The starting design was a nanobody directed at a transcription antitermination regulator from Mycobacterium, possibly a single domain of that protein.

Target sequence: MTQAHGYRPGEHRSRREIDLAIGVLMGVRRCSAQEALEVLVEAMRASGVGLGGVSRSLLSVISGDVEPTAACAAVAHWNAVLGLPSGRGC

Starting nanobody: QVQLVESGGGLVQAGGSLRLSCAASGSIDIILIMGWYRQAPGKQRELVATIDLSGRIDYADSVKGRFTISRDNAKNTVYLQMNSLKPEDTAVYYCRHLILEDGPDIDYWGQGTQVTVSS

Co-folded model of the target and the binder:
Amino acid sequence: MTQAHGYRPGEHRSRREIDLAIGVLMGVRRCSAQEALEVLVEAMRASGVGLGGVSRSLLSVISGDVEPTAACAAVAHWNAVLGLPSGRGC
Amino acid sequence: QVQLVESGGGLVQAGGSLRLSCAASGSIDIILIMGWYRQAPGKQRELVATIDLSGRIDYADSVKGRFTISRDNAKNTVYLQMNSLKPEDTAVYYCRHLILEDGPDIDYWGQGTQVTVSS
Repeated sequence: MTQAHGYRPGEHRSRREIDLAIGVLMGVRRCSAQEALEVLVEAMRASGVGLGGVSRSLLSVISGDVEPTAACAAVAHWNAVLGLPSGRGC
Repeated sequence: QVQLVESGGGLVQAGGSLRLSCAASGSIDIILIMGWYRQAPGKQRELVATIDLSGRIDYADSVKGRFTISRDNAKNTVYLQMNSLKPEDTAVYYCRHLILEDGPDIDYWGQGTQVTVSS
């Protein structure tokens, strides 16, 4: 019911999408899988979006294909962290 | 599948202390966030404290300075040290974890442990 700070319980997630997001972060940050998971958890905290949502949003931002209904807070987070221009999808 | 078992609740007078424990067992991949929630009769369940895999801690404003969350990684156990207890802290305390696994987002909850603070 009440959402914990930094994530949204009950949101659908796919382990495949999470693993892809981990791999992307490992490549971009040149970091371990553990460190990539820490980055994803921080994204949850910063955006208020669940693990699946931040993972999908990262993949969308990296691919450049952000849907208008995407989790805006997560997209904004990734744009800021990755240094990308804002103004798409939201 | 994961089981969470809380312990350490009970009856204590105002100003007293209790230490709650939550042991996790079963098929555990990676625990991303460990937490404590509470629910008083007639109220919504509320966040008390969380600790994530990097060790970052968050507290509800109502418990800051009085409660301390900690973990023992070797035992997959999270603790809540509750000091300066008030009657308003009376509630069932629940352990909750976010665990990395396949499928829909599934929160694991313990069965709860009663904390009663008398004046």

Residues are numbered sequentially along each chain, without antibody numbering conventions. All complexes described here were modelled, so every structure and binding outcome is a prediction rather than a measurement.

The nanobody engaged the target with all three binding loops. Leu32 of CDR1 and Leu100 of CDR3 rested against target Leu51, while Ile33 and Leu98 met target Met44. In CDR2, Asp52 and Asp58 formed salt bridges with target Arg45, and the binder's Arg56 lay close to that same positive charge. Each new design was made from the incumbent, the best so far, and its swaps were kept only if it did better.

Consider first R56Y/L100D, which was predicted to hurt binding. The binder's Arg56 had crowded target Arg45, and its Leu100 had lain against Leu51, but the variant could not be placed reliably. Aspartate is a poor partner for a hydrophobic patch and may have outweighed any relief of repulsion, although the two swaps were not separated.

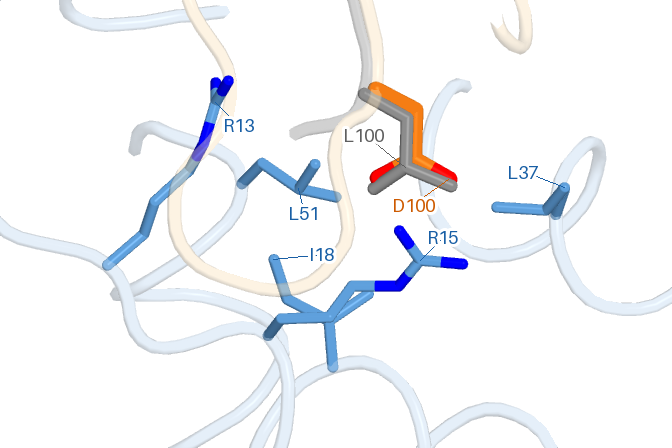
L100D overlaid on the earlier pose near target Arg15, Ile18, Leu37 and Leu51, with the old side chain gray, the new one orange and target residues blue. The close-ups each come from a single predicted structure, whose polar contacts are dashed; only those that persist from model to model count as bonds in the text.

Following D52Y/D102T, the nanobody was expected to bind more weakly. Asp52 had paired with target Arg45, whereas Asp102 in CDR3 had only grazed target Ser14. No dependable pose emerged, and the lost salt bridge seemed the likelier cause.

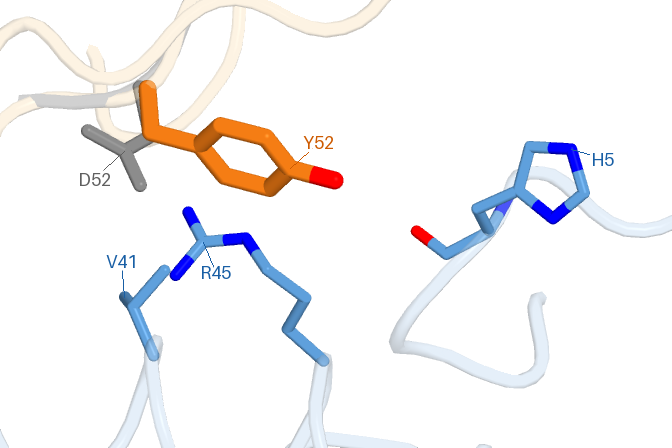
D52Y overlaid on the earlier pose beside target His5, Val41 and Arg45.

The forecast for D52V/R56K was weaker binding. Valine removed the acid facing target Arg45, while lysine preserved the positive charge beside it. That plausibly left repulsion with less to offset it, and the model found no convincing arrangement.

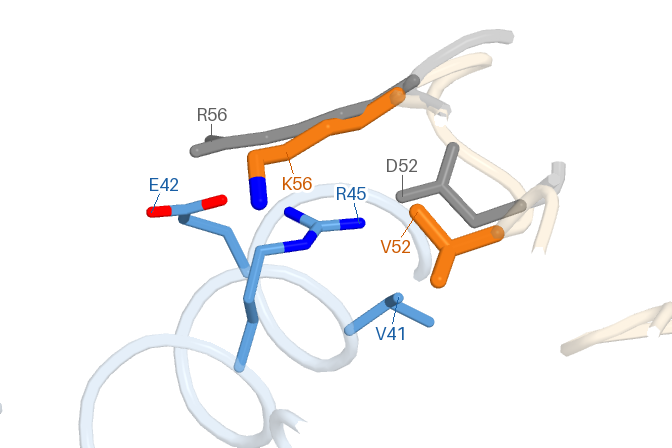
D52V/R56K overlaid on the earlier pose near target Val41, Glu42 and Arg45.

When D52Y was introduced alone, the computed verdict was impairment. The pose again became uncertain, showing that this swap needed no help from D102T to do harm. Tyrosine is larger than aspartate and cannot replace its ionic bond with target Arg45.

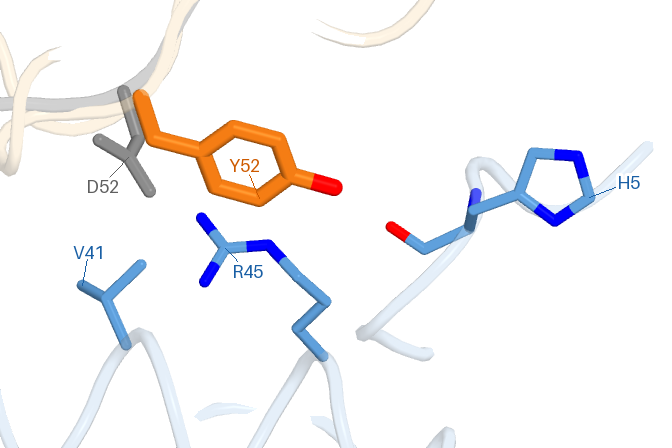
The single swap D52Y on the earlier pose, with target His5, Val41 and Arg45.

The binder was next altered by L53Y, and its modelled grip loosened. Leu53 in CDR2 had made no lasting contact, and the variant had no trustworthy pose. The contacts did not explain the loss.

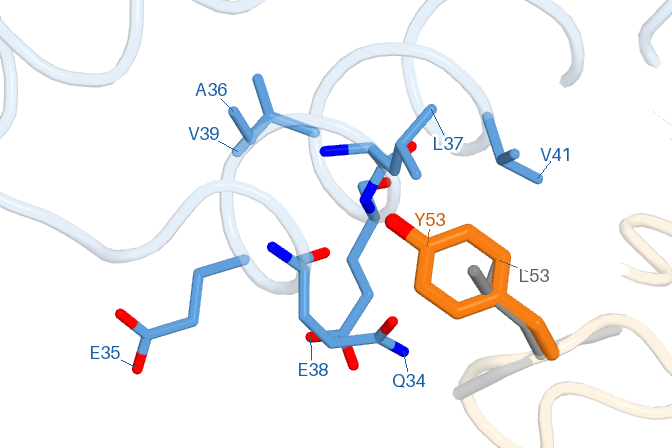
L53Y overlaid on the earlier pose along target Gln34 to Val39 and Val41.

For this binder, P104F hindered predicted binding. Pro104 in CDR3 had also lacked a steady partner, and the variant's placement was unresolved. A bulky ring may have disturbed the loop, but no contact showed this.

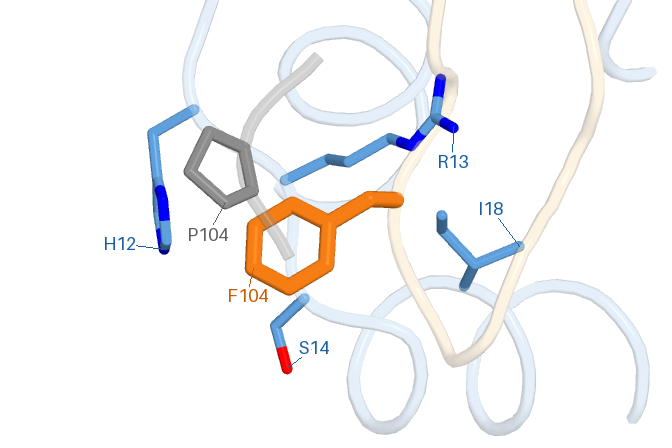
P104F overlaid on the earlier pose near target His12, Arg13, Ser14 and Ile18.

Now take R56Y/E101Q, which was predicted to help binding and became the incumbent. Tyr56 lay against target Arg45, replacing a like-charge encounter with a neutral aromatic surface well suited to an arginine neighbour. Glu101 in CDR3 had merely brushed target Arg13 and Arg15, whereas Gln101 made a backbone hydrogen bond with Arg15. Neither swap could claim the gain alone.

The nanobody also sat differently. Its Asp29 now paired with target Arg15, Leu32 met Leu37, Leu53 reached Glu38 and Val41, and Leu100 lay against Arg15 and Leu37.

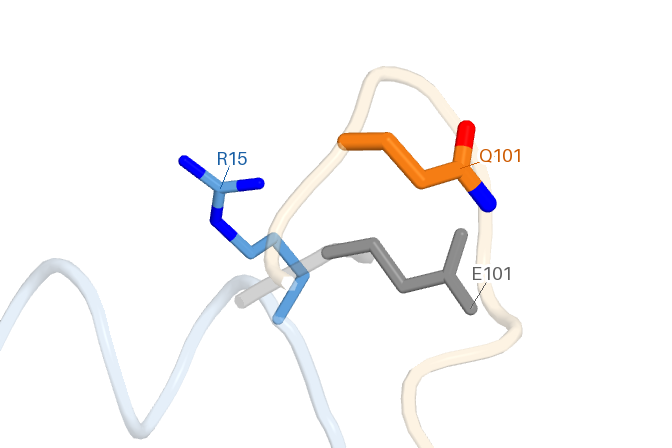
E101Q beside target Arg15, with the old binder overlaid on the new pose.

Following D29R/Y56K, the nanobody was expected to bind far more weakly. Asp29 in CDR1 had formed a salt bridge with target Arg15, and Tyr56 had covered Arg45. Both swaps put a positive charge where a target arginine had been, a likely reason that no stable placement was found.

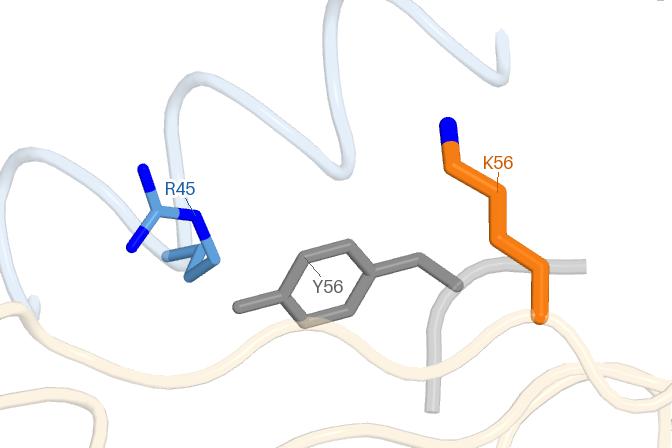
The Y56K swap beside target Arg45.

The forecast for Y56R/L100F was much weaker binding. Arginine restored the like charge at the position facing target Arg45, and phenylalanine brought a rigid ring to where Leu100 had fitted against Arg15 and Leu37. With the pose undetermined, repulsion, crowding or both could have been responsible.

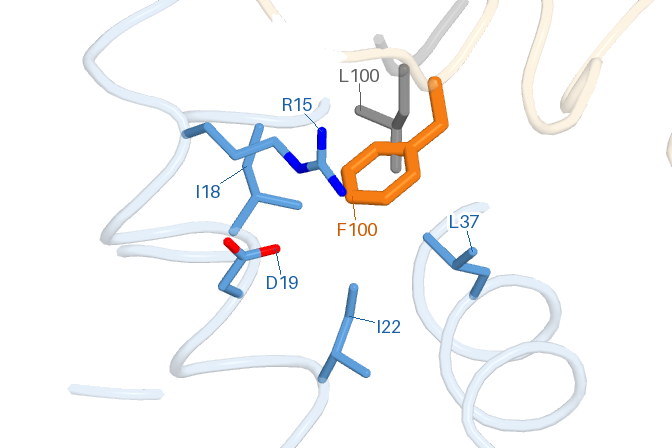
L100F among target Arg15, Ile18, Asp19, Ile22 and Leu37.

When Y56K was introduced alone, the computed verdict was impairment. The ring that had rested on target Arg45 was gone, and the model could not settle on a pose. This isolated a preference for tyrosine over lysine. The loss was smaller than with D29R/Y56K, suggesting that reversing the charge of Asp29 had carried its own cost.

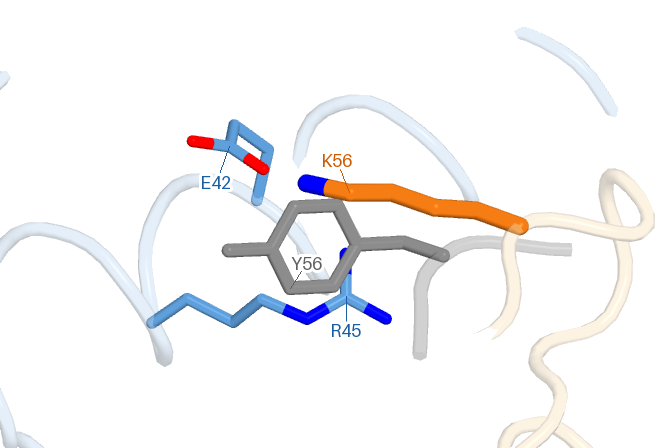
The single swap Y56K near target Glu42 and Arg45.

The binder was then altered by L53A/S54A, and its modelled grip loosened greatly. Leu53 had covered target Glu38 and Val41, with Ser54 also touching Glu38. The alanines removed most of a hydrophobic side chain and a hydroxyl, probably leaving too little surface against this helix. No reliable complex resulted.

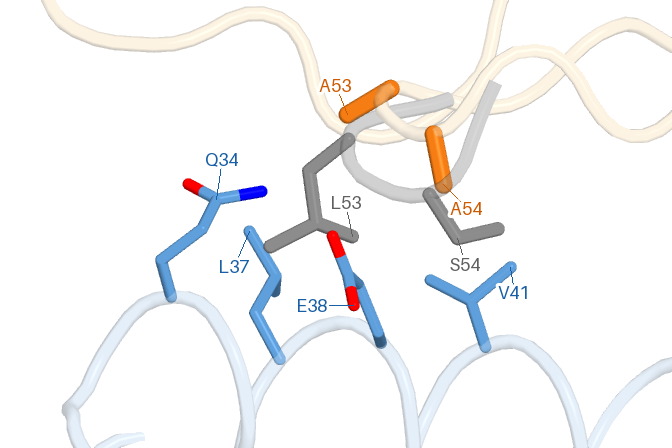
L53A/S54A facing target Gln34, Leu37, Glu38 and Val41.

For this binder, L32I/L53A severely hindered predicted binding, and the pose was again in doubt. Leu32 had met target Leu37, and isoleucine, though equal in size, branches nearer the backbone. Loss of the Leu53 contacts with Glu38 and Val41 was common to this design and the previous one, making it a suspect, although L53A was never tested alone.

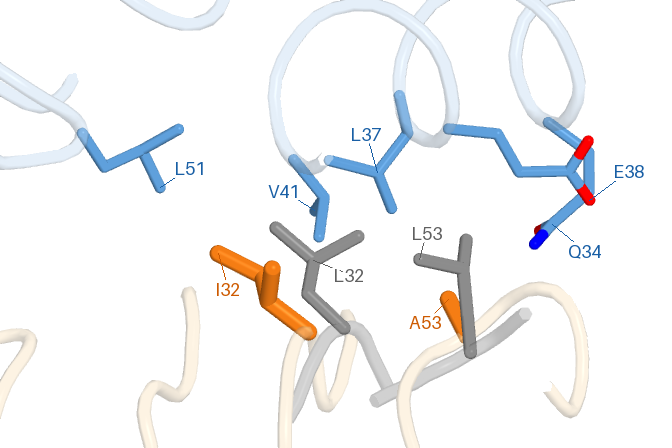
L32I/L53A near target Gln34, Leu37, Glu38, Val41 and Leu51.

Turn to D52M, which was predicted to hurt binding badly. In the incumbent, Asp52 both touched target Val41 and paired with Arg45. Methionine might suit the valine but offers no charge to the arginine, and the variant could not be positioned with confidence. Aromatic, branched and flexible replacements had now all accompanied losses, pointing to a need for the small acid.

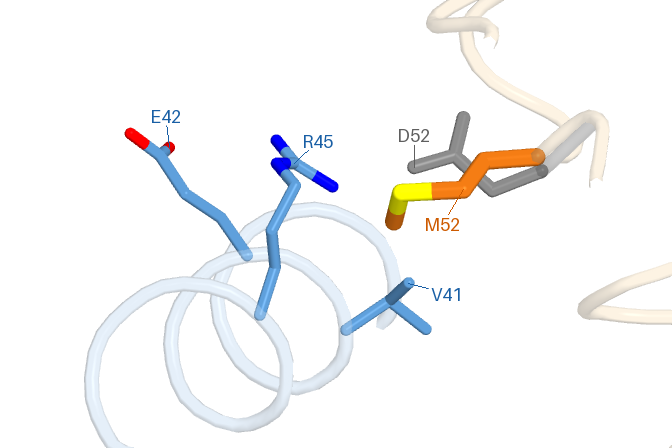
D52M overlaid on the earlier pose beside target Val41, Glu42 and Arg45.

Following I106Y/D107H, the nanobody was expected to bind more strongly, and this design became the incumbent. Ile106 in CDR3 had scarcely reached target Ile18, whereas the larger Tyr106 settled against it. Neither Asp107 nor His107 had a steady partner. As the pose shifted, Leu100 also reached Ile18 and Asp102 formed a salt bridge with target Arg15, while Gln101 lost its hydrogen bond. Better coverage of Ile18 was a plausible benefit, but the gain belonged to the pair.

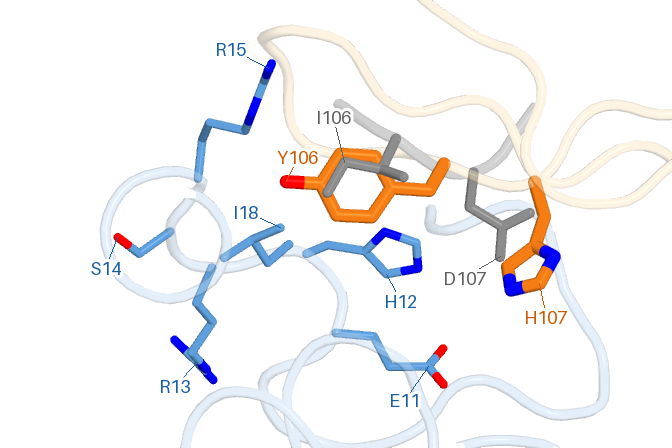
I106Y/D107H near target Glu11 to Arg15 and Ile18.

The forecast for D102G/Y106I was weaker binding. Gly102 kept only a glancing contact with target Arg15 in place of the salt bridge, and Ile106 did not hold Ile18. The binder shifted, also parting Ile30 from target Leu37 and Leu100 from Ile18. Gln101 regained its hydrogen bond to Arg15, but that was apparently too little compensation.

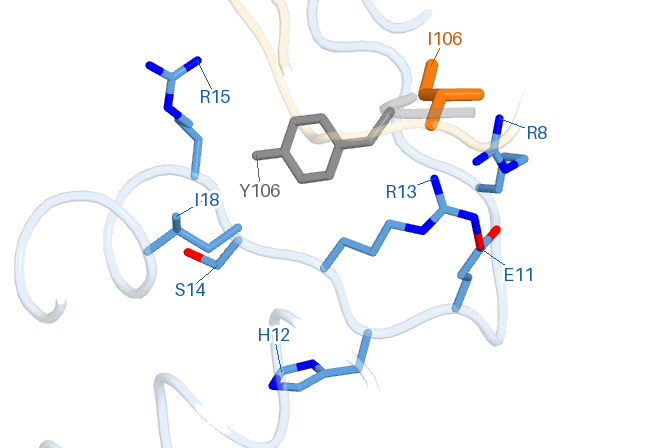
Y106I near target Arg8, Glu11 to Arg15 and Ile18.

When I30L/L100V was introduced, the computed verdict was severe impairment. Ile30 in CDR1 had rested on target Leu37, and Leu100 on Arg15 and Ile18. Both replacements remained hydrophobic, yet no credible pose survived. The altered branching at 30, the shorter reach at 100, or both may have spoiled a close fit.

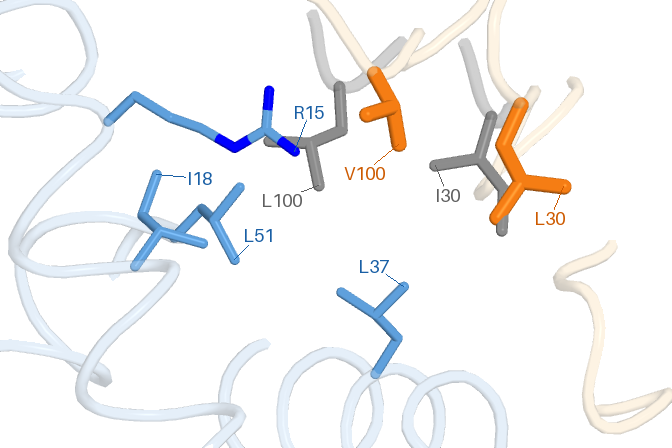
I30L/L100V overlaid on the earlier pose with target Arg15, Ile18, Leu37 and Leu51.

The binder was next altered by P104G, and its modelled grip tightened, making this the incumbent. Proline had had no steady contact and glycine only skimmed target Arg15, so the benefit was probably indirect. In the shifted pose, Ser54 met target Glu42, Asp105 met Leu51, and Gln101 recovered its backbone bond to Arg15. In exchange, Ile33 left target Val41, Leu98 drew back from Met44, and Asp102 lost its salt bridge. Glycine may have freed the loop to rearrange. Since phenylalanine had done harm in an earlier pose, simply removing proline did not appear sufficient.

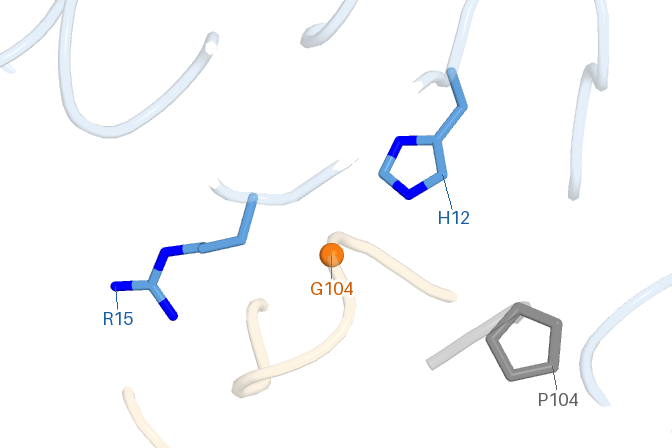
P104G near target His12 and Arg15, with the old binder overlaid on the new pose.

For this binder, L98V hindered predicted binding. Leu98 in CDR3 had lightly touched target Met44, and the shorter valine lost even that. The pose moved, bringing Tyr106 to target Arg8 and Tyr108 to Gly6 but separating Ser54 from Glu42. These mixed changes did not clearly explain the loss, though leucine may have helped support the loop.

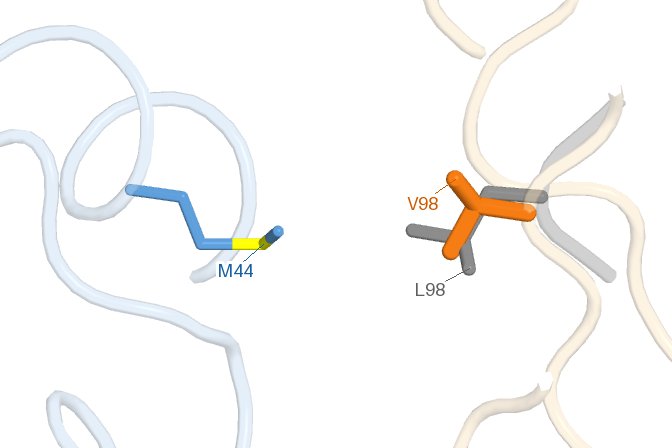
L98V beside target Met44.

The best design overall therefore carried R56Y/E101Q/P104G/I106Y/D107H. Its predicted binding was far better than that of the starting nanobody, with moderate confidence in the modelled interface.

Final nanobody: QVQLVESGGGLVQAGGSLRLSCAASGSIDIILIMGWYRQAPGKQRELVATIDLSGYIDYADSVKGRFTISRDNAKNTVYLQMNSLKPEDTAVYYCRHLILQDGGDYHYWGQGTQVTVSS

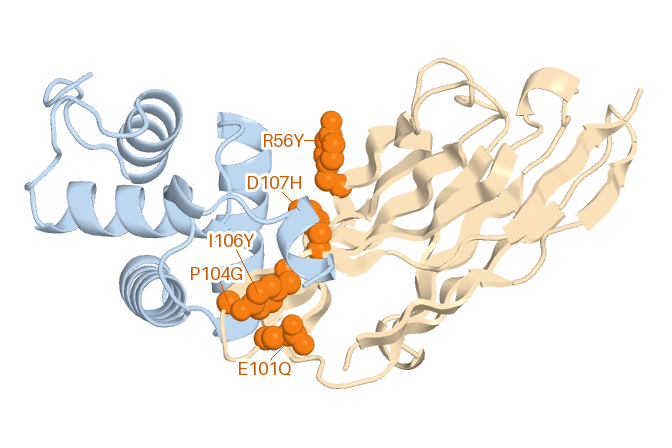
The whole final complex, with the target pale blue, the binder pale orange and side chains that differ from the start shown as orange spheres.

The predictions favored a binder that accommodated two target arginines and covered the hydrophobic surface between them. At Arg45, they favored a small acid at binder position 52 and a neutral aromatic ring at 56, the clearest preferences because both positions were also tested by single swaps. At Arg15, the final model used an acid at 29, leucine at 100 and a backbone hydrogen bond involving Gln101. The helix bearing target Leu37, Glu38 and Val41 was covered by medium-sized aliphatic side chains at 30, 32 and 53, with the small, polar Ser54 beside Glu42.

In CDR3, the models preferred leucine at 98, a flexible glycine at 104 and, on evidence from paired swaps, tyrosine at 106. In the final pose, Asp105 met target Leu51, while Tyr106, His107 and Tyr108 lay against target Tyr7, Gly6 and Gln3, respectively. These partners varied with the pose and were less certain guides. The predictions disfavored positive charges facing either arginine, loss of the acid at 52, and bulky rings at 53 or 104. Designs that trimmed or reshaped the aliphatic contacts also fared poorly, suggesting that this target called for the right shape as well as hydrophobicity.